A helical minibinder against a GAF domain protein

The starting design was a helical minibinder of 81 residues, set against a GAF domain-containing protein from Mycoplasmatota. No experimental measurements were involved, and all structures and binding effects described here are computational predictions.

Target sequence: MKYKTLLASAKNLIDNEKYTISLLSNVSAFIFESIDTLNWAGFYLHKDSLLILGPFQGKVACNIIEPKKGVCGTALDLKKTMVIPDVHQHDNHIACDANSQSEVVIPIMINDFVYGVLDIDSPITNRFDEDLVKFLEELVTYIEKVIPNLI

Starting binder sequence: RDRDRGRDGGRDRELEREARRYVERAARYLDRKDRDLLRMSFEHNQKPELMRELLEALGEEYRNPEFRRAAARIIEILERQ

This is the structural model for those sequences.
């Protein structure tokens, strides 16, 4: 129920965007404000085989993530959602923020191409349960429909 | 900068102002975060189908007849545009 309301509001926000950077900026702010107990929410954009820091909310982050490095690099490589219940139990974690304890990374797919990733961190373990991940994936699905038409 | 001074432009602003009054009435029945969510969504994008989805989701969450009455008026007004 709560996520149904949040998704409806997010679609409203996304549908009226004309510029990719403003869409990603407002989605980052929306997620960060709407979902409790996060310490980072934002995007990395796929360029030249790298993930480049895009719009976000939270503390200073890594500027560039190399292929296959960290949770974001793994999501890029595998083209699938990565849910990490405890970053200290995950061998391939890049600790850009030492306060992060759990993470979800969702690739943004345009056709078979990874446009970028939505990356979200929490200061507690197991923050990203099945319902929250489903909501975030539905949100990314809507972003995927809109991005090809933006500047 | 250029003004849309046509009859449709004036009617649309009047309808938007009327819809906003019902947004404020509906918001009275919501907690702080959902009130802010409704207001932000209305000001950002007033497409009737998207506002309907949001208002119906809030109606199911709160199950408040006064909210639902105000929400129906919002949708009705926006669909006149």
């Amino acid at each position: 129920m709560k996520y149904k309301t949040l998704l409806a509001s997010a679609k409203n926000l996304i549908d009226n965007e004309k510029y990719t950077i403003s869409l990603l900026s407002n989605v980052s702010a929306f997620i960060f404000e709407s979902i409790d107990t996060l310490n980072w929410a934002g995007f990395y954009l796929h360029k030249d085989s790298l993930l480049i820091l895009g719009p976000f909310q939270g503390k200073v982050a890594c500027n560039i993530i190399e292929p296959k490095k960290g949770v974001c690099g793994t999501a890029l490589d595998l083209k699938k959602t990565m849910v990490i219940p405890d970053v200290h139990q995950h061998d391939n974690h890049i600790a850009c923020d030492a306060n992060s304890q759990s993470e979800v990374v969702i690739p943004i797919m345009i056709n078979d191409f990874v446009y970028g990733v939505l990356d979200i961190d929490s200061p507690i373990t197991n923050r990203f349960d099945e319902d929250l991940v489903k909501f975030l994936e539905e949100l990314v699905t809507y972003i995927e429909k809109v991005i090809p038409n933006l500047i | 900068r250029d003004r849309d001074r046509g009859r449709d432009g004036g009617r649309d602003r009047e309808l938007e102002r009327e819809a906003r009054r019902y947004v404020e009435r509906a918001a009275r029945y919501l907690d702080r975060k959902d009130r802010d969510l409704l207001r932000m969504s209305f000001e950002h994008n007033q497409k009737p189908e998207l506002m309907r989805e949001l208002l119906e989701a809030l109606g199911e969450e709160y199950r408040n007849p006064e909210f639902r009455r105000a929400a129906a008026r919002i949708i009705e007004i926006l669909e006149r545009q």

The binder lay across a largely helical face of the target, using its second and third helices and the loop between them. From the second helix, L37 and M40 rested on the target's F30, S41 lay against the target's S9 and N12, and H44 met the target's L13. The loop residues N45 and K47 made polar contacts with the target's D15. The third helix ran along the target from D15 back to K4, presenting L50, E53, L54, A57, L58, E60 and E61.

The first variant changed E to M at binder position 53, where the glutamate had rested on the target's A8 and formed a salt bridge with its K11. The binder bearing this mutation was predicted to engage the target far less tightly than the starting design did. No reliable bound arrangement emerged. Methionine has comparable reach but no charge, so the loss of a partner for K11 was the likely cause.

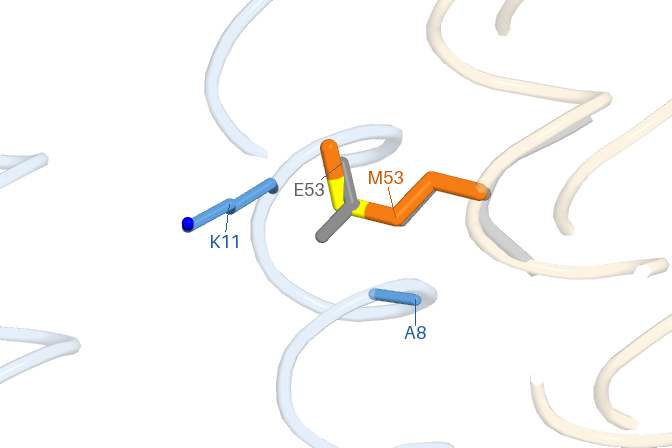
E to M at binder position 53 near the target's A8 and K11, with the old side chain gray, the new one orange and target residues blue. Each close-up shows one of several predicted models, with close polar atoms joined by dashes; only those that persist from model to model count as bonds in the text.

Another variant combined L to R at position 50 with E to K at position 53. The leucine had lain against the target's D15, and the glutamate had paired with its K11. The model suggested that these mutations left affinity lower than before. R50 formed a salt bridge with the target's D15 and a hydrogen bond with its Y142, but K53 only grazed A8, and the binder's N45 and K47 lost their bonds to D15. The arginine may simply have displaced existing partners, while the lysine put like charges together near K11.

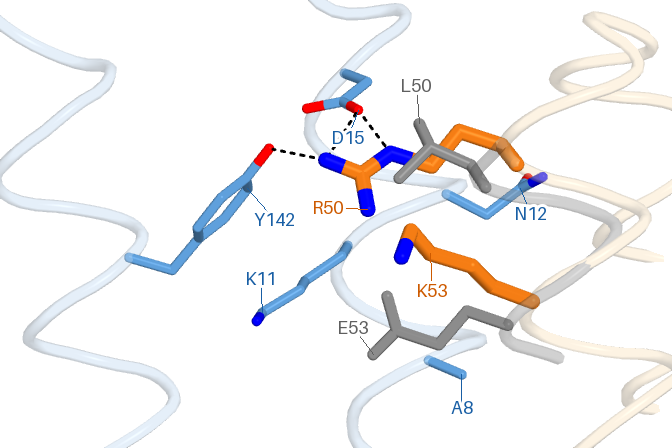
L to R at position 50 and E to K at position 53, with the target's A8, K11, N12, D15 and Y142.

L to M at position 37 was tried with L to Q at position 54. L37 had nestled among the target's L6, S9 and F30, and L54 had covered its A8 and S9. Predicted binding after these mutations was reduced. M37 no longer reached L6, and Q54 made hydrogen bonds to S9 and N12, while the binder's S41 lost its bond to S9 and M40 came away from F30. The new polar contacts apparently did not repay the lost nonpolar packing.

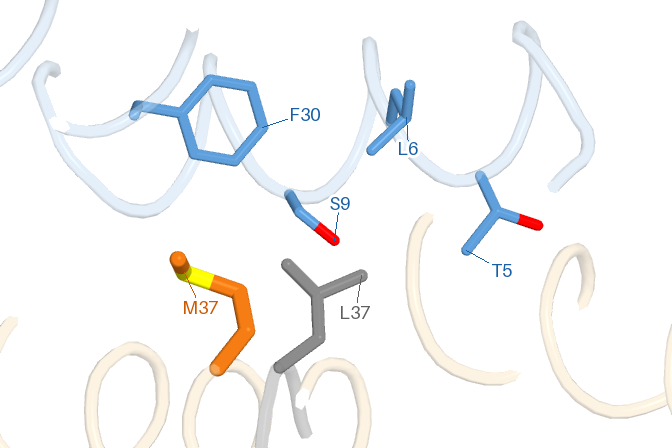
L to M at position 37, with the target's T5, L6, S9 and F30.

E to R at position 60 and E to R at position 61 reversed two charges together. E60 had formed a salt bridge with the target's K4, and E61 a hydrogen bond with its T5. This variant's affinity was estimated to be lower than that of the starting design. The arginines merely brushed the target, probably because its end bearing K2 and K4 is already positively charged.

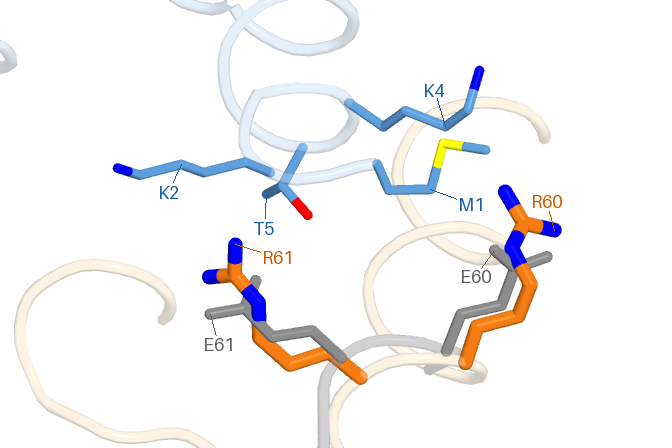
E to R at positions 60 and 61, with the target's M1, K2, K4 and T5.

L to K at position 54 came with R to I at position 63. The leucine had sat on the target's A8 and S9, whereas the arginine, in a loop, had no lasting contact. Engineered into the starting design, the mutations greatly loosened predicted binding. The model could not place the binder with confidence. Burying a charge against two small, uncharged residues was the more plausible fault, although position 63 may have contributed.

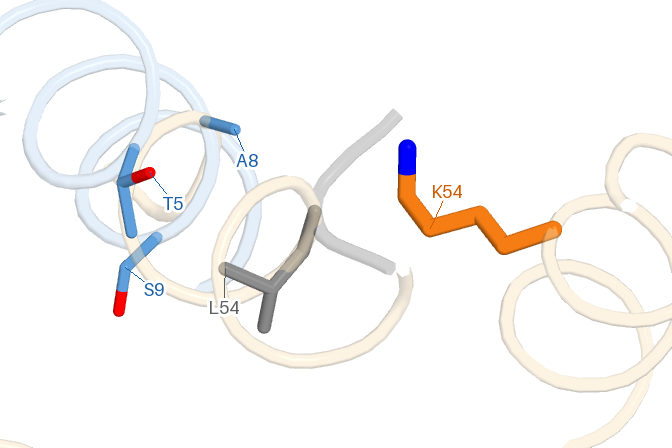
L to K at position 54, laid onto the earlier design's pose, with the target's T5, A8 and S9.

L to M at position 37, removing the leucine that met the target's L6, S9 and F30, was also paired with S to Q at position 41. The serine had hydrogen-bonded to the target's S9 and touched its N12. The binder bearing this pair was expected to engage the target much less tightly than the starting design did. It had no dependable pose. Since M37 had permitted one in another variant, suspicion fell on the glutamine, which may have been too long for the space.

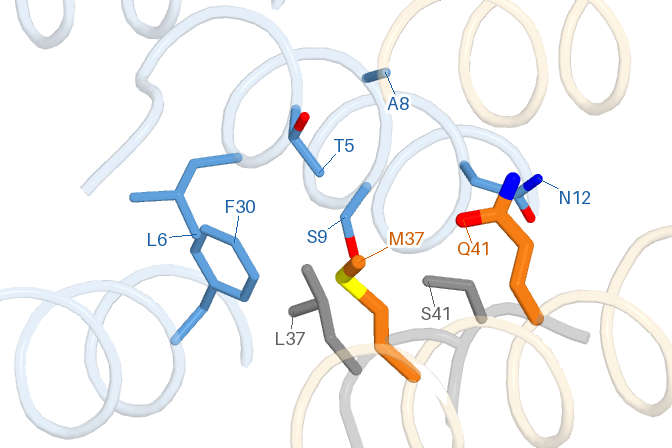
S to Q at position 41 and L to M at position 37, with the target's T5, L6, A8, S9, N12 and F30.

K to S at position 33 and D to R at position 36 altered the beginning of the second helix. The binder's K33 had only skimmed the target's E33 and D36, and the binder's D36 had held no stable contact. The model suggested that the mutations left affinity higher than before, and this became the best design so far. R36 formed a salt bridge with the target's E33, while S33 lightly touched the target's K2. Replacing an acid with a base opposite an acidic residue was the likely benefit, although the two mutations were not separated.

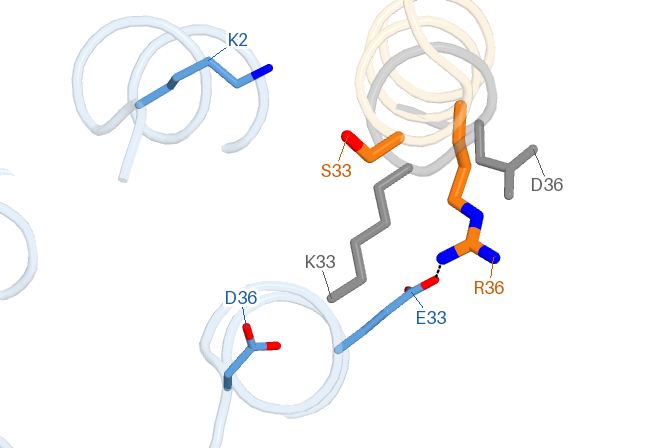
K to S at binder position 33 and D to R at binder position 36, with the target's K2, E33 and D36.

On that new background, H to T at position 44 was combined with A to Y at position 57. The histidine had leaned on the target's L13, and the alanine on its K4. Binding after these mutations was computed to be reduced. T44 made a backbone hydrogen bond with the target's N16 but did not reach L13, and Y57 spread over K4 and A8. Uncovering L13 may have cost more than the tyrosine offered, or the ring itself may have fitted poorly.

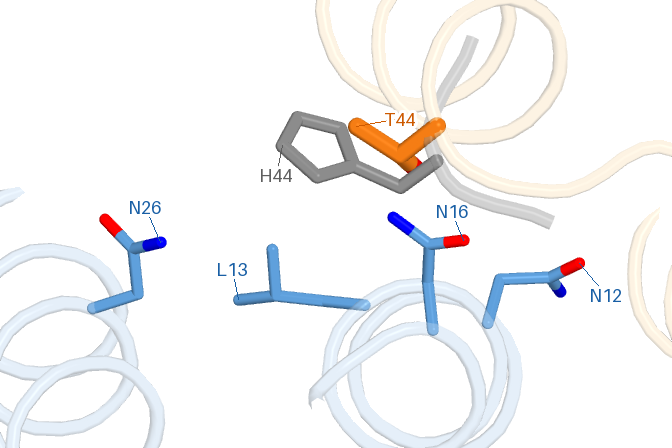
H to T at position 44, with the target's N12, L13, N16 and N26.

S to V at position 41 and A to S at position 57 replaced small residues that had touched the target's N12 and K4, respectively. The variant's affinity was estimated to be far lower than that of the best design so far. No convincing complex was obtained. A branched valine might have crowded N12, and serine made position 57 more polar, but their effects could not be told apart.

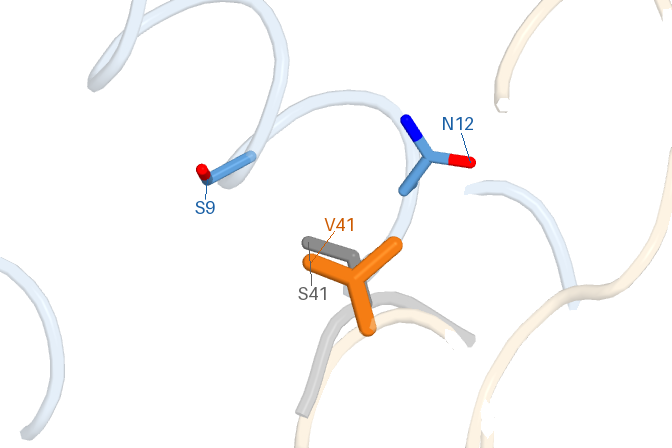
S to V at position 41, with the target's S9 and N12.

K to S at position 47 was tested with A to F at position 57. The lysine had formed a salt bridge with the target's D15, and the alanine had adjoined its K4. Introduced into the best design so far, the mutations loosened modelled binding. The binder adopted a different pose, with S47 making no persistent contact and F57 lying on the target's K2. Losing a charge pair while adding a rigid ring may have unsettled the earlier fit.

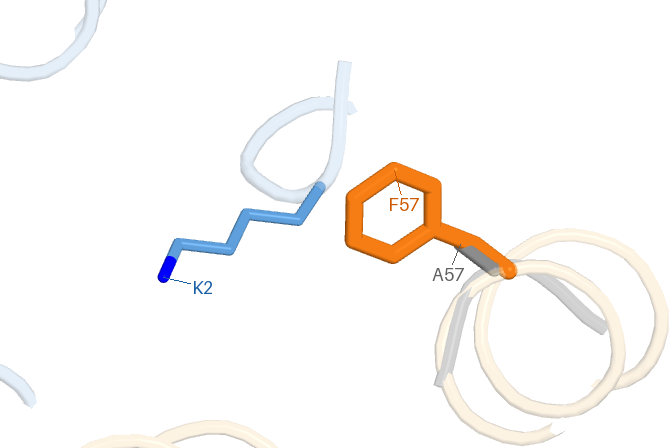
A to F at position 57, with the old binder laid onto the new pose and the target's K2 drawn.

L to F at position 37 and K to L at position 47 replaced the leucine against the target's L6, S9 and F30 and the lysine paired with its D15. The binder bearing them was predicted to engage the target far less tightly than the best design so far did. Its placement was uncertain. Phenylalanine may have overfilled the space that leucine occupied, and the new leucine could not answer the charge of D15.

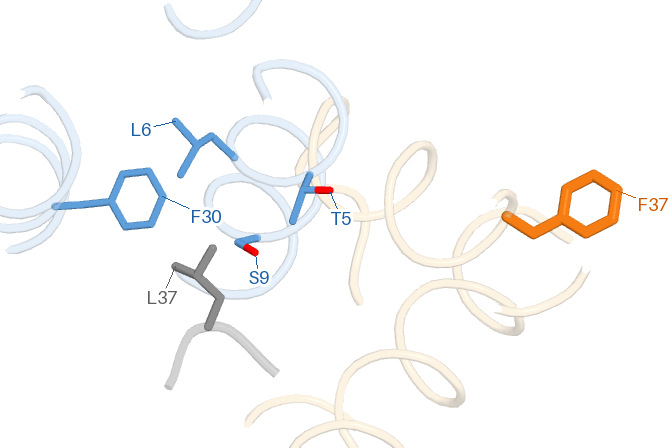
L to F at position 37, laid onto the earlier design's pose, with the target's T5, L6, S9 and F30.

R to D at position 36 restored the original residue and was accompanied by H to N at position 44. The arginine had paired with the target's E33, and the histidine had covered its L13. The model suggested that this left affinity lower than before. The aspartate found no regular partner, N44 made a backbone hydrogen bond with the target's N16, and the binder's L37 and M40 both left the target's F30. The second helix seemed to have lost support on either side of its nonpolar center.

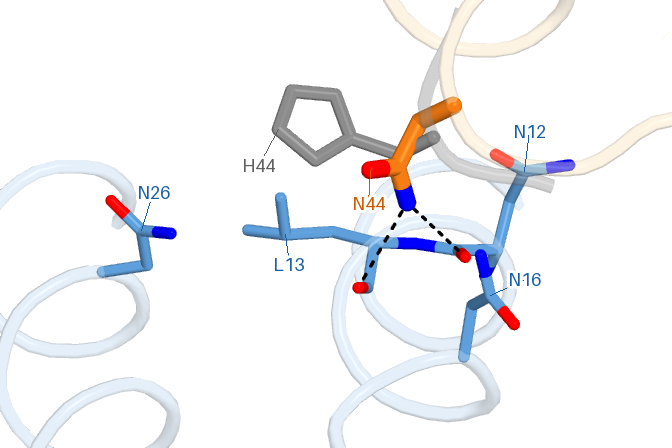
H to N at position 44, with the target's N12, L13, N16 and N26.

R to N at position 36 was joined by L to N at position 50. The arginine had bridged to the target's E33, while the leucine had lain on its D15 and made a backbone hydrogen bond with its N12. Predicted binding after these mutations was sharply reduced. N36 had no lasting contact, and although N50 hydrogen-bonded to D15, the binder's K47 lost its salt bridge there. One neutral hydrogen bond was probably poor compensation for two charge pairs and a nonpolar side chain.

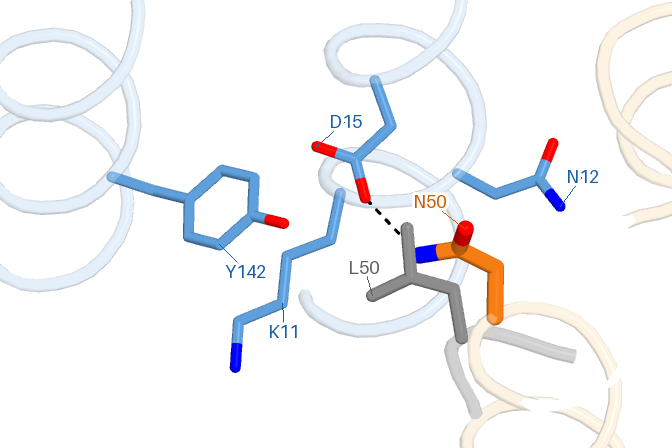
L to N at position 50, with the target's K11, N12, D15 and Y142.

D to G at position 8 was combined with S to E at position 33. The aspartate, in the first helix, had no sustained contact with the target, and the serine had only grazed the target's K2. This variant's affinity was estimated to be higher than that of the best design so far, which it replaced. G8 made no lasting contact and the binder's E33 just brushed the target's S34, although N45 gained a hydrogen bond to the target's N12 and L50 reached its K11. The mutated residues' own contacts did not explain the gain.

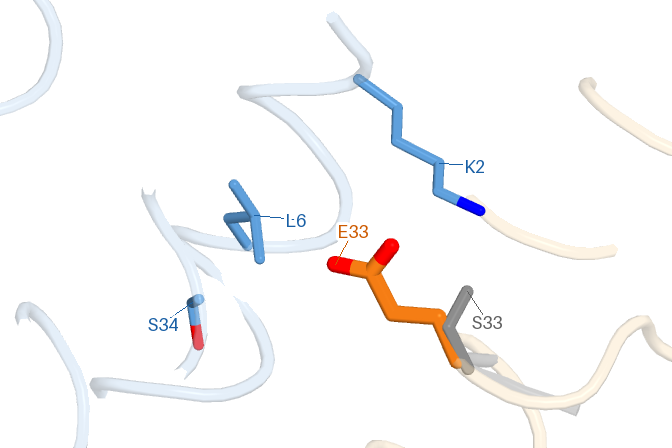
S to E at binder position 33, with the target's K2, L6 and S34.

E to I at position 33 and E to N at position 61 removed two acids from the binder. The former had lightly touched the target's S34, and the latter had rested on its K2. Built into the best design so far, the mutations greatly loosened predicted binding. I33 held no stable contact and N61 hydrogen-bonded to the target's T5, while the recent contacts of N45 with N12 and of L50 with K11 disappeared. Withdrawing negative charge near K2 was a plausible cause.

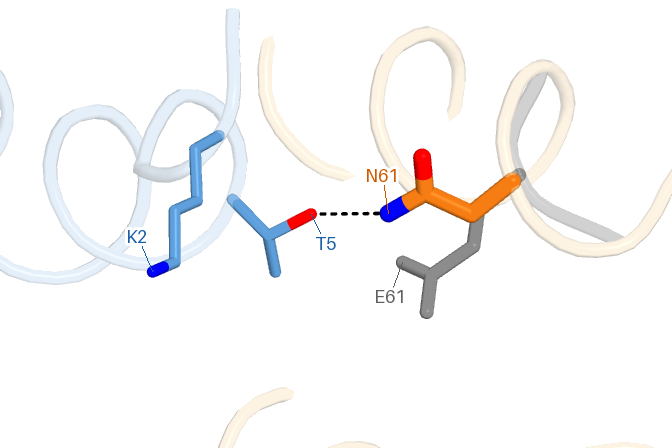
E to N at position 61, with the target's K2 and T5.

A to I at position 57 was made alone, replacing the methyl group that touched the target's K4. The binder bearing it was predicted to engage the target more tightly than the best design so far did, and the mutation was kept. I57 lay against both K4 and T5, and the binder's M51 gained a backbone hydrogen bond to the target's N12. Some contacts were surrendered, including the salt bridge from the binder's E60 to K4. Isoleucine probably covered the nonpolar parts of K4 and T5 better than alanine, without the bulk of a ring.

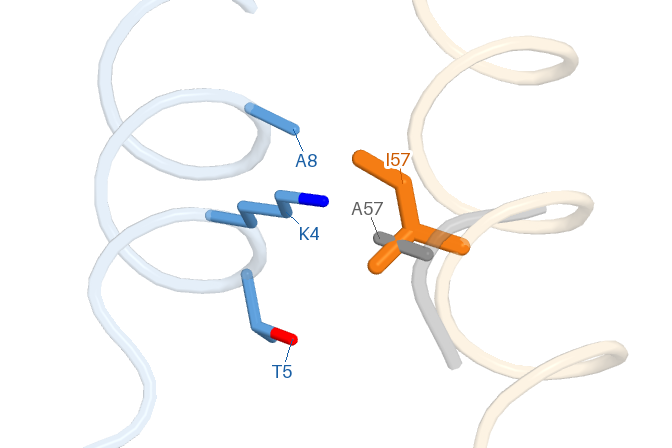
A to I at position 57, with the target's K4, T5 and A8.

E to D at position 33 was paired with S to R at position 41. The glutamate had skimmed the target's L6 and S34, and the serine had sat against its N12. The model suggested that these mutations left affinity far lower than before. No trustworthy pose remained. Like glutamine and valine, arginine may have needed more room than position 41 offered, though none of the three was tested alone.

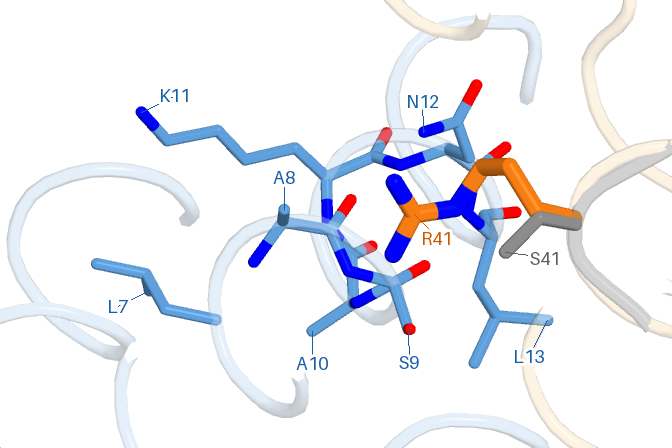
S to R at position 41, laid onto the earlier design's pose, with the target's residues L7 to L13.

The best design overall carried D to G at position 8, K to E at position 33, D to R at position 36 and A to I at position 57. It was predicted to bind far better than the starting design, with a confidently modelled interface.

Final binder sequence: RDRDRGRGGGRDRELEREARRYVERAARYLDREDRRLLRMSFEHNQKPELMRELLEILGEEYRNPEFRRAAARIIEILERQ

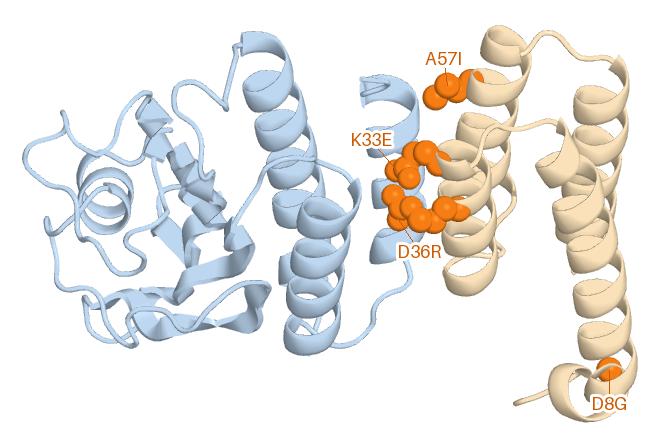
The whole final complex, with the target pale blue, the binder pale orange and side chains that differ from the start shown as orange spheres.

Against this target, the predictions favored a closely fitted center with complementary charges around it. In the second helix, L37 and M40 covered the target's L6, S9, L13 and F30 between them, H44 lay on its L13, and a small serine at position 41 sat against its N12, which the binder's N45 also hydrogen-bonded. The third helix favored aliphatic side chains, with L50 on the target's K11 and D15, L54 on its A8, and I57 on its K4 and T5. At the margins, the favored binder offered R36 to the target's E33, E53 to its K11, and D31, D34 and E61 to its K2.

The predictions disfavored bases facing the target's lysines, polar replacements for the leucines at positions 50 and 54, larger residues at position 41, smaller ones at position 44, and aromatic rings at positions 37 and 57. They also disfavored replacing L37 with methionine or giving up K47, although the latter's salt bridge was absent from the final model. Most of these preferences were inferred from paired mutations. The most direct evidence was for keeping glutamate at position 53 and choosing isoleucine over alanine at position 57.